Side-chain substitutions in a minibinder for stage V sporulation protein G

Let us begin with the surface that our binder covers on bacterial stage V sporulation protein G. It is a stretch of beta strands and neighbouring loops, where exposed hydrophobic side chains lie among arginines and lysines. The binder has 66 residues and meets this surface with three helices. Every structure and outcome here is a prediction, with no binding measurements behind it.

The target sequence: MNGMLCVTVCLVGRRLLEGEEEAMKVTEVRIRLSRGTGRLKPYCSVTFDDMFVVREIRLIEGTNGYFLAMPSKKIEDRCPYCSAKNQLRSRYCSSCGKQLQPRAHQSNESGETKFFADICHPIKAECRQMIHDIVIAAYKKECALAETMDADYTPKEIWTLKELANSVRHEKISEPPPDEDSSKKEYDIP

The starting binder: DPAREDFEEFKKIFERMMDNDEDIDEIEEMLYIIQSYSKEGGIDSEIFRDVQNAFMDFLDERERRQ

Predicted structure:
């Protein structure tokens, strides 16, 4: 095993290590600040590799940090009279009109007590963390715009990976490569 | 415990929203937030069930006032 970590370094006039795969990336975040009290944060959207978008991600701000909730739908149950599906909070069946009994008190013993279920979610922790970090970076930048411009605030909303990259980078003391396209993709570690 | 602290704070807001008879959709959004913290913070499922039951009781009471 000889230098399999150093793809970019291997391009520096040396024999190239092949077979490196690019990991999935968030390339764009769309986020809009909520109006009013701000207790409920706005929905955001995340675009992967400029090719696939996940909408309806909820940013939640607690006293002790931020949490992302994935897109979700309300859990439904069947009307005992006509079998049509209704949300758990429904008082009357939307299909037959009969009165429904509250169902939240009768969660099954297999542990399903949820009102909401995710439509999609990251499978790997790295993906969840990546989405978390970049959405929060975008949120903070949008908030900074709102603070700076105050009454003149015009939402930017759409933030690219390039615009957010410095905010999510956690170290690598290596100097950024020189700008422009002297960039021979040789990202030096030391 | 930070997650339990956030859960309790959102629960208080949720209860106040019900007491103030705020919009049902906004109260339900707060329930969603509380559920999210319950999952991540390891909150006892019985405690979260009580929160859900309080919401259903609120809906029943609001219906009776109509």
């Amino acid at each position: 095993m000889n230098g399999m970590l150093c793809v970019t370094v291997c391009l520096v006039g040396r024999r190239l290590l092949e077979g490196e795969e690019e990991a999935m990336k968030v390339t764009e975040v769309r986020i809009r600040l909520s109006r009013g009290t701000g207790r409920l944060k706005p929905y955001c959207s995340v675009t992967f590799d400029d090719m696939f978008v996940v909408r309806e991600i909820r940013l939640i701000e607690g006293t002790n940090g931020y949490f992302l909730a994935m897109p979700s739908k309300k859990i439904e149950d069947r009307c005992p009279y006509c079998s049509a599906k209704n949300q758990l909070r429904s008082r009357y069946c939307s299909s037959c009109g009969k009165q429904l009994q509250p169902r939240a008190h009768q969660s099954n013993e297999s542990g399903e007590t949820k009102f909401f279920a995710d439509i999609c979610h990251p499978i790997k922790a790295e993906c969840r963390q990546m989405i978390h970090d970049i959405v929060i970076a975008a949120y903070k930048k949008e908030c900074a715009l709102a603070e700076t411009m105050d009454a003149d605030y015009t939402p930017k909303e759409i933030w690219t990976l390039k615009e957010l990259a410095n905010s999510v980078r956690h170290e690598k003391i290596s100097e950024p490569p020189p700008d422009e396209d002297s960039s021979k993709k040789e990202y030096d570690i030391p | 415990d930070p997650a339990r602290e956030d859960f309790e704070e959102f629960k208080k807001i949720f209860e106040r929203m019900m007491d103030n008879d705020e919009d049902i959709d906004e109260i339900e959004e707060m329930l969603y937030i509380i559920q999210s913290y319950s999952k991540e913070g390891g909150i006892d499922s019985e405690i979260f069930r009580d929160v859900q039951n309080a919401f259903m009781d609120f809906l029943d009471e609001r219906e009776r006032r109509q």

At the outset, helix 2 lies across the target's Ile60, Phe67 and Phe116. Helix 1 meets the target's turn from Gly62 to Asn64, and helix 3 rests against its Phe115 and Arg89. All substitutions are in the binder, and each variant is compared with the incumbent, the best design so far.

1. We start with D6E, I24L, Q35Y and E63A. On the target, Asp6 hydrogen-bonds to Thr63 and Asn64, Ile24 grazes Arg89, Gln35 contacts Lys114 and Phe116, and Glu63 pairs with Arg91. The combination is predicted to be beneficial and becomes the incumbent. Glu6 hydrogen-bonds to the same turn, Leu24's backbone bonds to Arg89, and Ala63 touches the target's Pro102. Tyr35 packs against Phe116 and donates or accepts a hydrogen bond at the target's Asp118. The binder also shifts, and we cannot credit any single substitution.

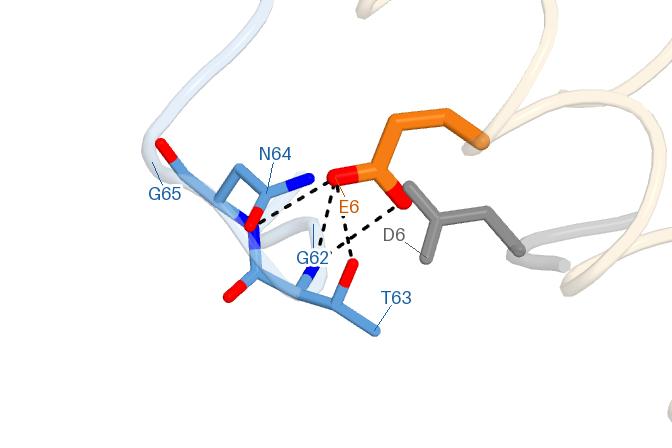
D6E beside the target's Gly62, Thr63, Asn64 and Gly65, with the old side chain gray, the new one orange and target residues blue. Throughout, dashed lines are the polar contacts of just the one model drawn; the text goes by what most predictions agree on, which may be fewer bonds.

2. Now take Y35R, which replaces the tyrosine contacting the target's Phe116 and Asp118. The variant underperforms in silico, and the model cannot place it reliably. Arginine could in principle pair with Asp118, but a flexible, charged chain may be a poor replacement for hydrophobic packing on Phe116.

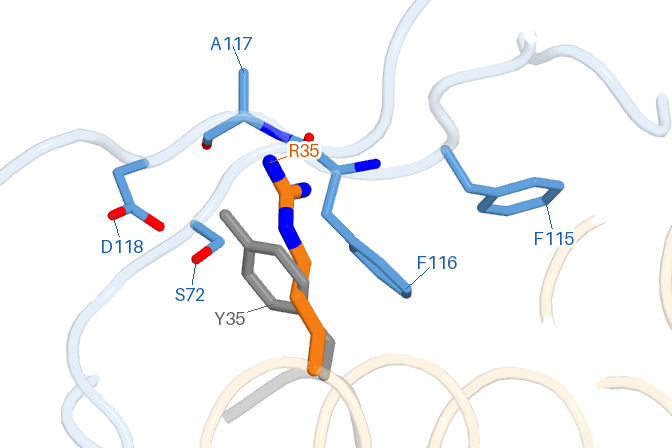
Y35R laid onto the earlier design's pose, near the target's Phe115, Phe116 and Asp118.

3. Here L24F, D25S, Y32F and Y35L come together. Leu24 and Asp25 engage the target's Arg89, Tyr32 packs on Ala69, Ser72 and Phe116 while bonding to Met70's backbone, and Tyr35 contacts Phe116 and Asp118. The set is predicted to be neutral, so the incumbent stays. In a shifted pose, Phe24 meets the target's Gln87, Phe32 its Arg58, Ala69 and Phe116, and Leu35 its Phe115 and Phe116. Ser25 finds no lasting partner. Added packing may offset the salt bridges lost from binder positions 25, 28 and 29.

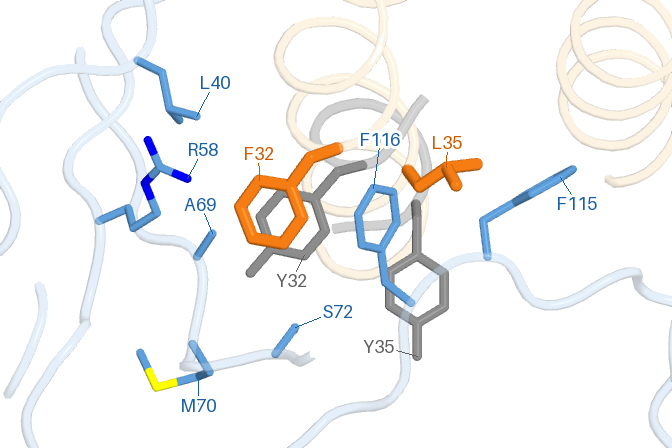
Y32F and Y35L among the target's Leu40, Arg58, Ala69, Met70, Ser72, Phe115 and Phe116.

4. This variant combines E6P, Q52A, L59F and A63G. Glu6 holds the target's Thr63 turn, Gln52 bonds to the backbone of Thr113 and Phe115, Leu59 lies against Arg89 and Phe115, and Ala63 touches Pro102. The predicted effect is severely damaging, and no dependable binding mode emerges. Proline and glycine tend to destabilize helices, and two hydrogen-bonding side chains disappear, so several causes are plausible.

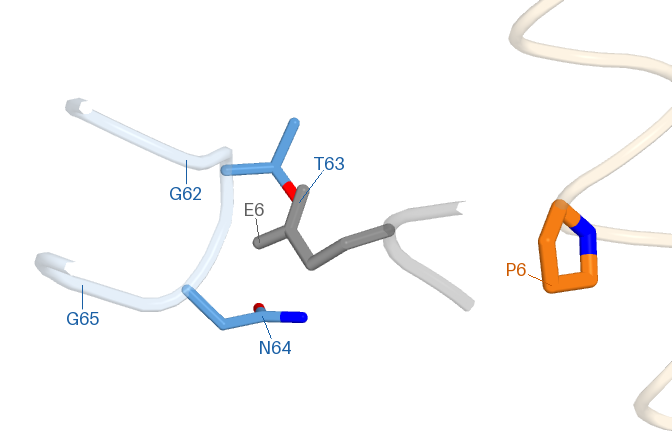
E6P laid onto the earlier design's pose, beside the target's Gly62 to Gly65.

5. Consider E28R. The binder's Glu28 forms salt bridges with the target's Lys74 and Arg89 and packs against Phe115. Reversing its charge is predicted to be deleterious, leaving the binder's placement uncertain. The likely reason is electrostatic: a positive side chain between two positive neighbours exchanges attraction for repulsion.

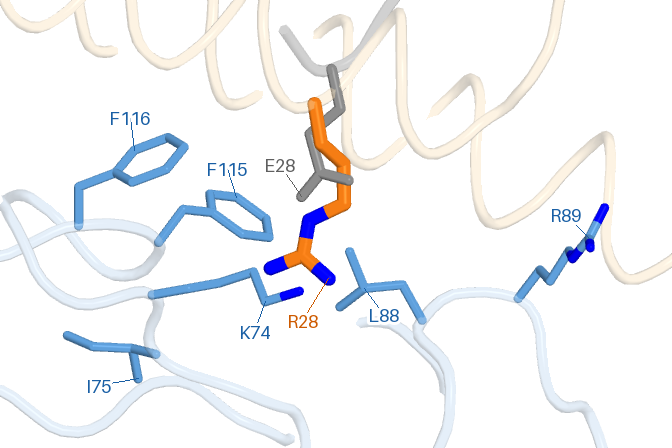
E28R near the target's Lys74, Arg89, Phe115 and Phe116.

6. With E40Q we alter a glutamate that rests on the target's Phe67 and pairs with Arg128. The substitution is predicted to be tolerated, and the incumbent remains. Gln40 keeps the Phe67 contact and hydrogen-bonds to both Arg128 and the target's Leu68 backbone. A neutral amide apparently serves about as well as the charge.

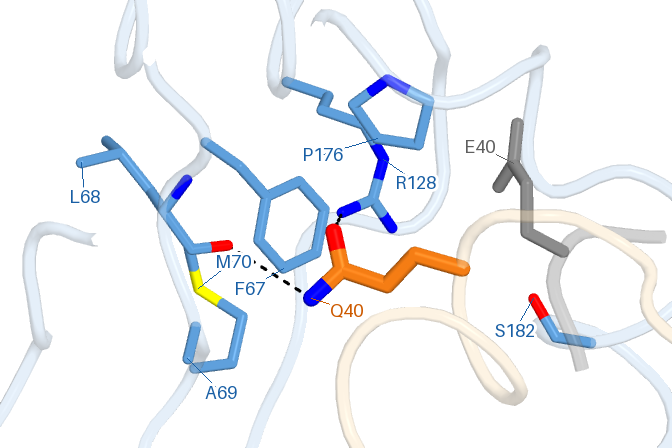
E40Q with the target's Phe67, Leu68 and Arg128.

7. Next comes L31R, at a leucine that packs against the target's Phe115 and Phe116. This variant underperforms badly in silico and yields no trustworthy pose. Leucine suits the two aromatic rings, whereas arginine probably brings a charge into a hydrophobic contact where it would be costly to shed its water.

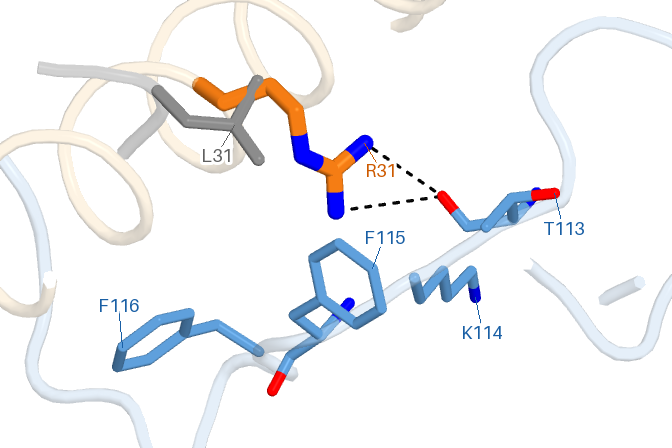
L31R beside the target's Thr113, Lys114, Phe115 and Phe116.

8. We now try Y32F alone. Tyr32 sits against the target's Ala69, Ser72 and Phe116, with a hydrogen bond to the Met70 backbone. Removing its hydroxyl is predicted to be advantageous, and we have a new incumbent. Phe32 keeps the packing and adds the target's Leu40 and Arg58. Perhaps the ring settles more comfortably without a polar group to satisfy. A modelled hydrogen bond need not be worth keeping.

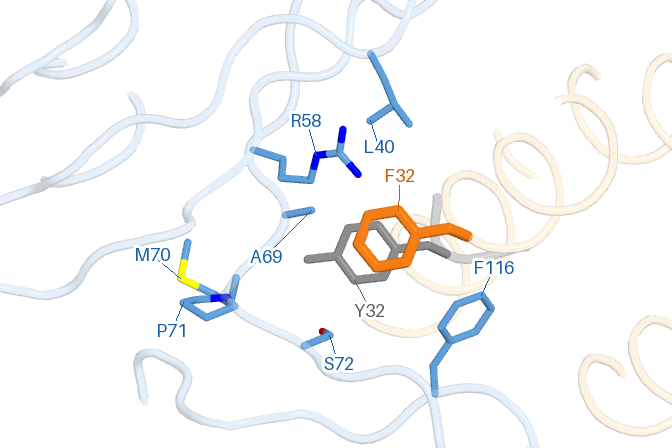
Y32F among the target's Leu40, Arg58, Ala69, Met70, Ser72 and Phe116.

9. L59Y enlarges a helix 3 residue that leans on the target's Arg89. In silico, the variant underperforms. Tyr59 still packs there and adds a hydrogen bond to Arg89's backbone, but the binder's Leu24, Tyr35 and Glu40 each lose a polar contact. The larger ring may disturb the fit more than its new bond repays.

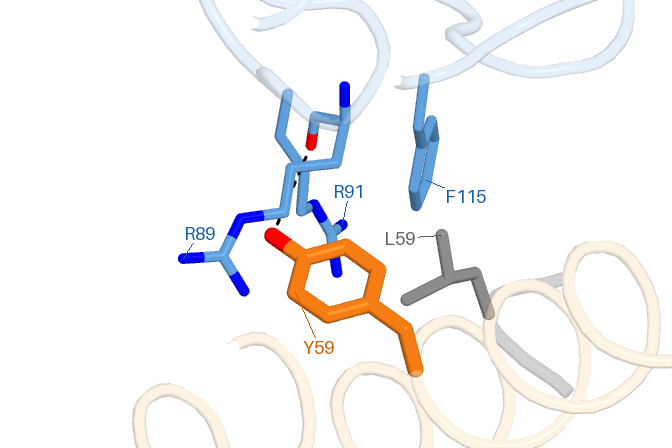
L59Y near the target's Arg89, Arg91 and Phe115.

10. What about L24E? Leu24 engages the target's Arg89 through a backbone hydrogen bond. The prediction is neutral, and we keep leucine. Glu24 does form a salt bridge with Arg89, but the binder already offers that arginine Asp25 and Glu28, so another acid may have little to add.

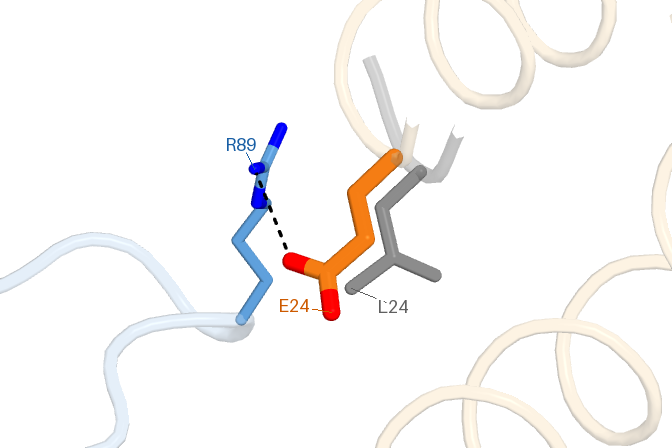
L24E beside the target's Arg89.

11. Here we combine E5I, E6D, Y35F and L59I. Glu5 brushes the target's Asn64, Glu6 bonds to Thr63 and Asn64, Tyr35 contacts Phe116 and Asp118, and Leu59 packs on Arg89. Together they are predicted to be strongly deleterious, with no convincing arrangement of the complex. Phe35 lacks the hydroxyl that reached Asp118, and beta-branched isoleucines suit helices less well, but we cannot separate these effects.

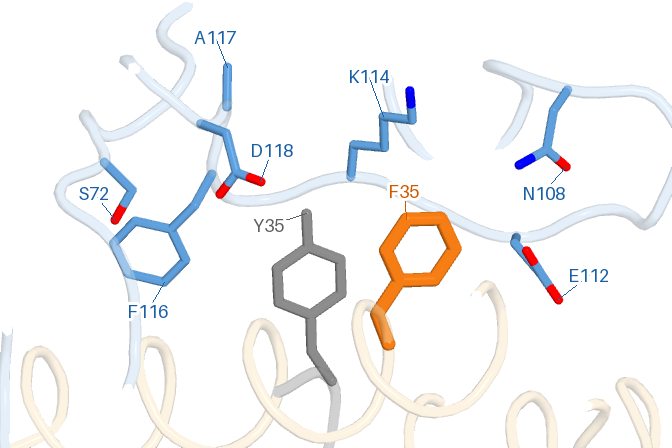
Y35F near the target's Ser72, Lys114, Phe116 and Asp118.

12. Now we isolate E6D. Glu6 packs on the target's Gly62 and Thr63 and hydrogen-bonds to the Thr63 and Asn64 backbone. The shorter acid is predicted to be tolerated, and the incumbent keeps Glu6. Asp6 preserves both backbone bonds while trading a side-chain bond with Thr63 for one with Asn64. Either carboxylate seems to suit this turn, so E6D alone does not account for the previous result.

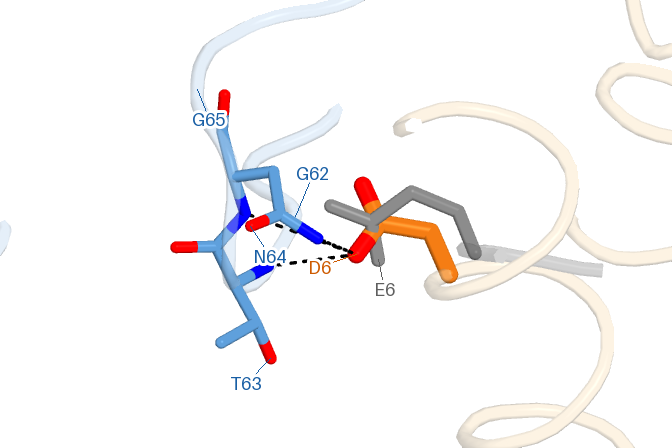
E6D at the target's Gly62, Thr63, Asn64 and Gly65.

13. At the same position, E6L replaces the glutamate bonded to the target's Thr63 and Asn64. This substitution is predicted to be damaging. The binder moves, Leu6 lands against the target's Arg39, and the binder's Phe10 loses its packing on Arg39 and Gly62. Leucine's side chain cannot accept hydrogen bonds, which suggests that the carboxylate helps hold helix 1 in place.

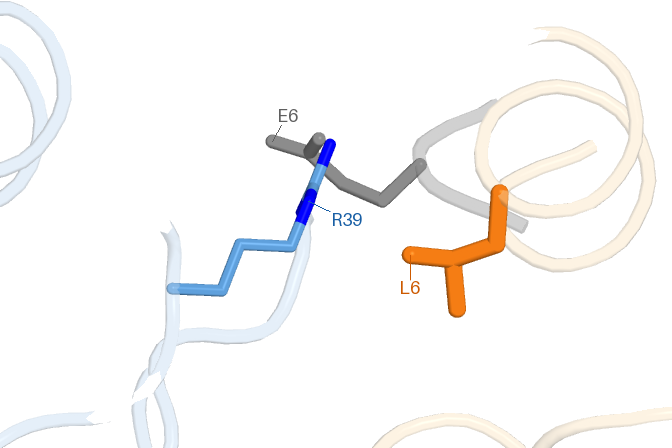
E6L near the target's Arg39, with the old binder laid onto the new pose.

14. One residue earlier, E5Q changes a glutamate that only skims the target's Asn64. The variant comes out neutral in silico and is not carried forward. Gln5 is just as peripheral, which probably explains why its charge matters little. The binder's Tyr35 loses its bond to the target's Asp118 backbone without evident cost.

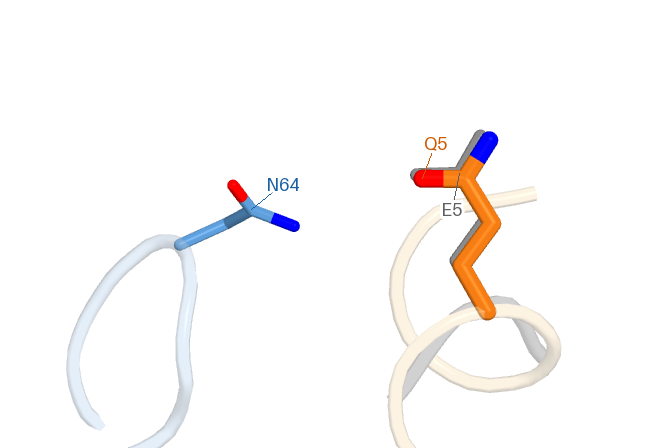
E5Q beside the target's Asn64.

15. E40A trims the side chain that packs on the target's Phe67 and forms a salt bridge with Arg128. Alanine is predicted to be tolerated, leaving the incumbent unchanged. Ala40 still touches Phe67 but no longer engages Arg128. Since glutamine also serves here, the salt bridge appears dispensable.

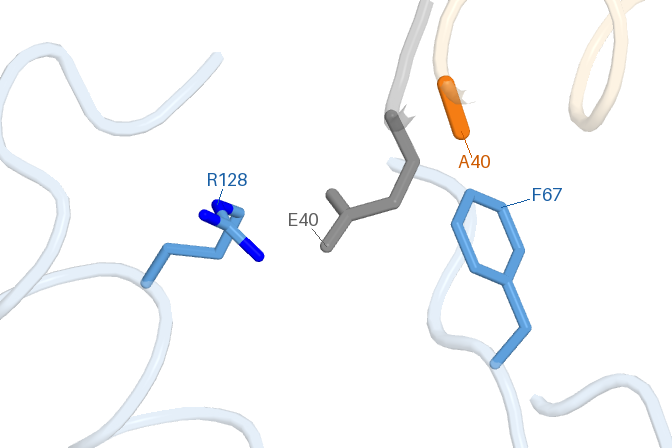
E40A with the target's Phe67 and Arg128.

16. Turning to helix 3, R49Q replaces an arginine that has no consistent contact with the target. The variant outperforms the incumbent in silico and takes its place. Gln49 packs on the target's Glu112 and Thr113 and hydrogen-bonds to the Thr113 backbone, while the binder's Leu59 gains contact with Phe115. The shorter amide seems to fit this loop, and removing a positive charge may also help against a largely basic surface.

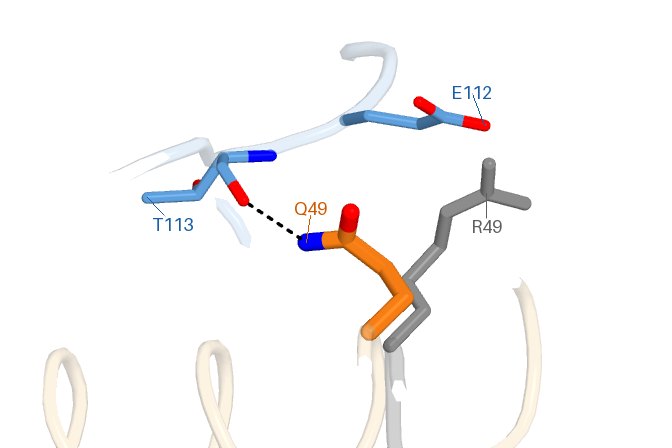
R49Q beside the target's Glu112 and Thr113.

17. E29D shortens an acid that lies against the target's Leu40. The predicted effect is beneficial, and this variant becomes the incumbent. Asp29 touches the same leucine. Elsewhere, the binder's Met56 gains the target's Ala104, and Tyr35 loses its bond to the Asp118 side chain while keeping the backbone one. These small changes do not clearly explain the gain.

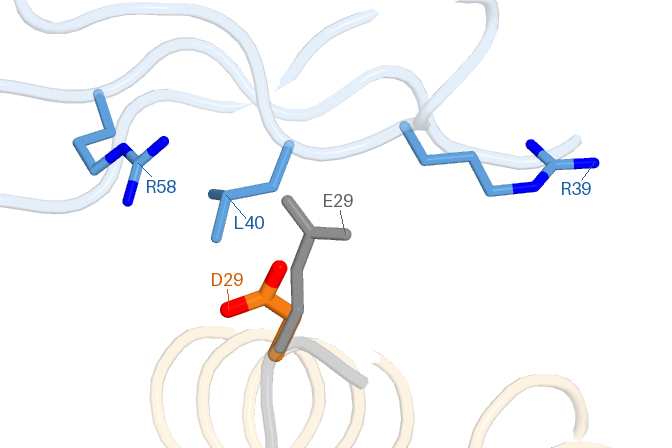
E29D near the target's Arg39, Leu40 and Arg58.

That brings us to the best design overall, which carries D6E, I24L, E29D, Y32F, Q35Y, R49Q and E63A. It far outperforms the starting binder in silico, and its interface is modelled with confidence.

The final binder: DPAREEFEEFKKIFERMMDNDEDLDEIEDMLFIIYSYSKEGGIDSEIFQDVQNAFMDFLDERARRQ

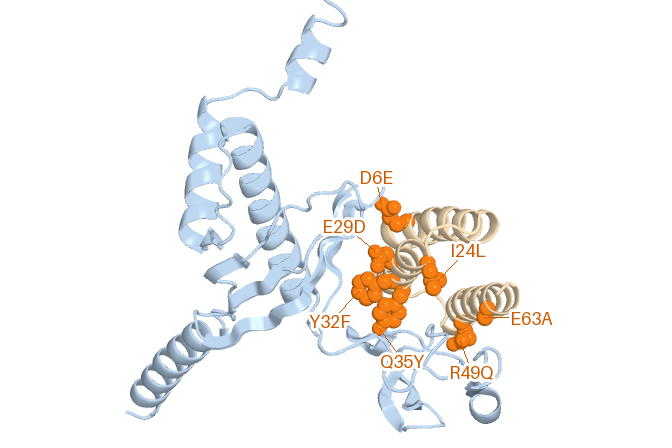
The whole final complex, with the target pale blue, the binder pale orange and side chains that differ from the start as orange spheres.

So what does this target want? The predictions favor a hydrophobic centre on helix 2, with Leu31 against the target's Phe115 and Phe116, and phenylalanine rather than tyrosine at position 32. Tyr35 packs on Phe116 and reaches Asp118, although its advantage is never isolated from other changes except against arginine. The binder's Ile33 and Tyr37 cover the target's Ile60 and Phe67, and Phe55 and Met56 cover Phe115, but these positions are untested.

Around that centre, the predictions favor well-placed polar groups: an acid at position 28 for the target's Lys74 and Arg89, either acid at position 6 for the Thr63 turn, and glutamine at position 49 for the Thr113 backbone. Gln52 bonds to the same loop but is never varied alone. Aspartate is preferred to glutamate at position 29, for unclear reasons. There is more freedom at positions 5, 24 and 40, where gaining or losing a charge changes little.

Finally, the predictions argue against arginine at binder positions 28, 35 and especially 31, leucine at 6 and tyrosine at 59. An extra hydrogen bond or salt bridge does not by itself improve the predicted binding, so first preserve the hydrophobic packing and the acids facing Lys74, Arg89 and the turn.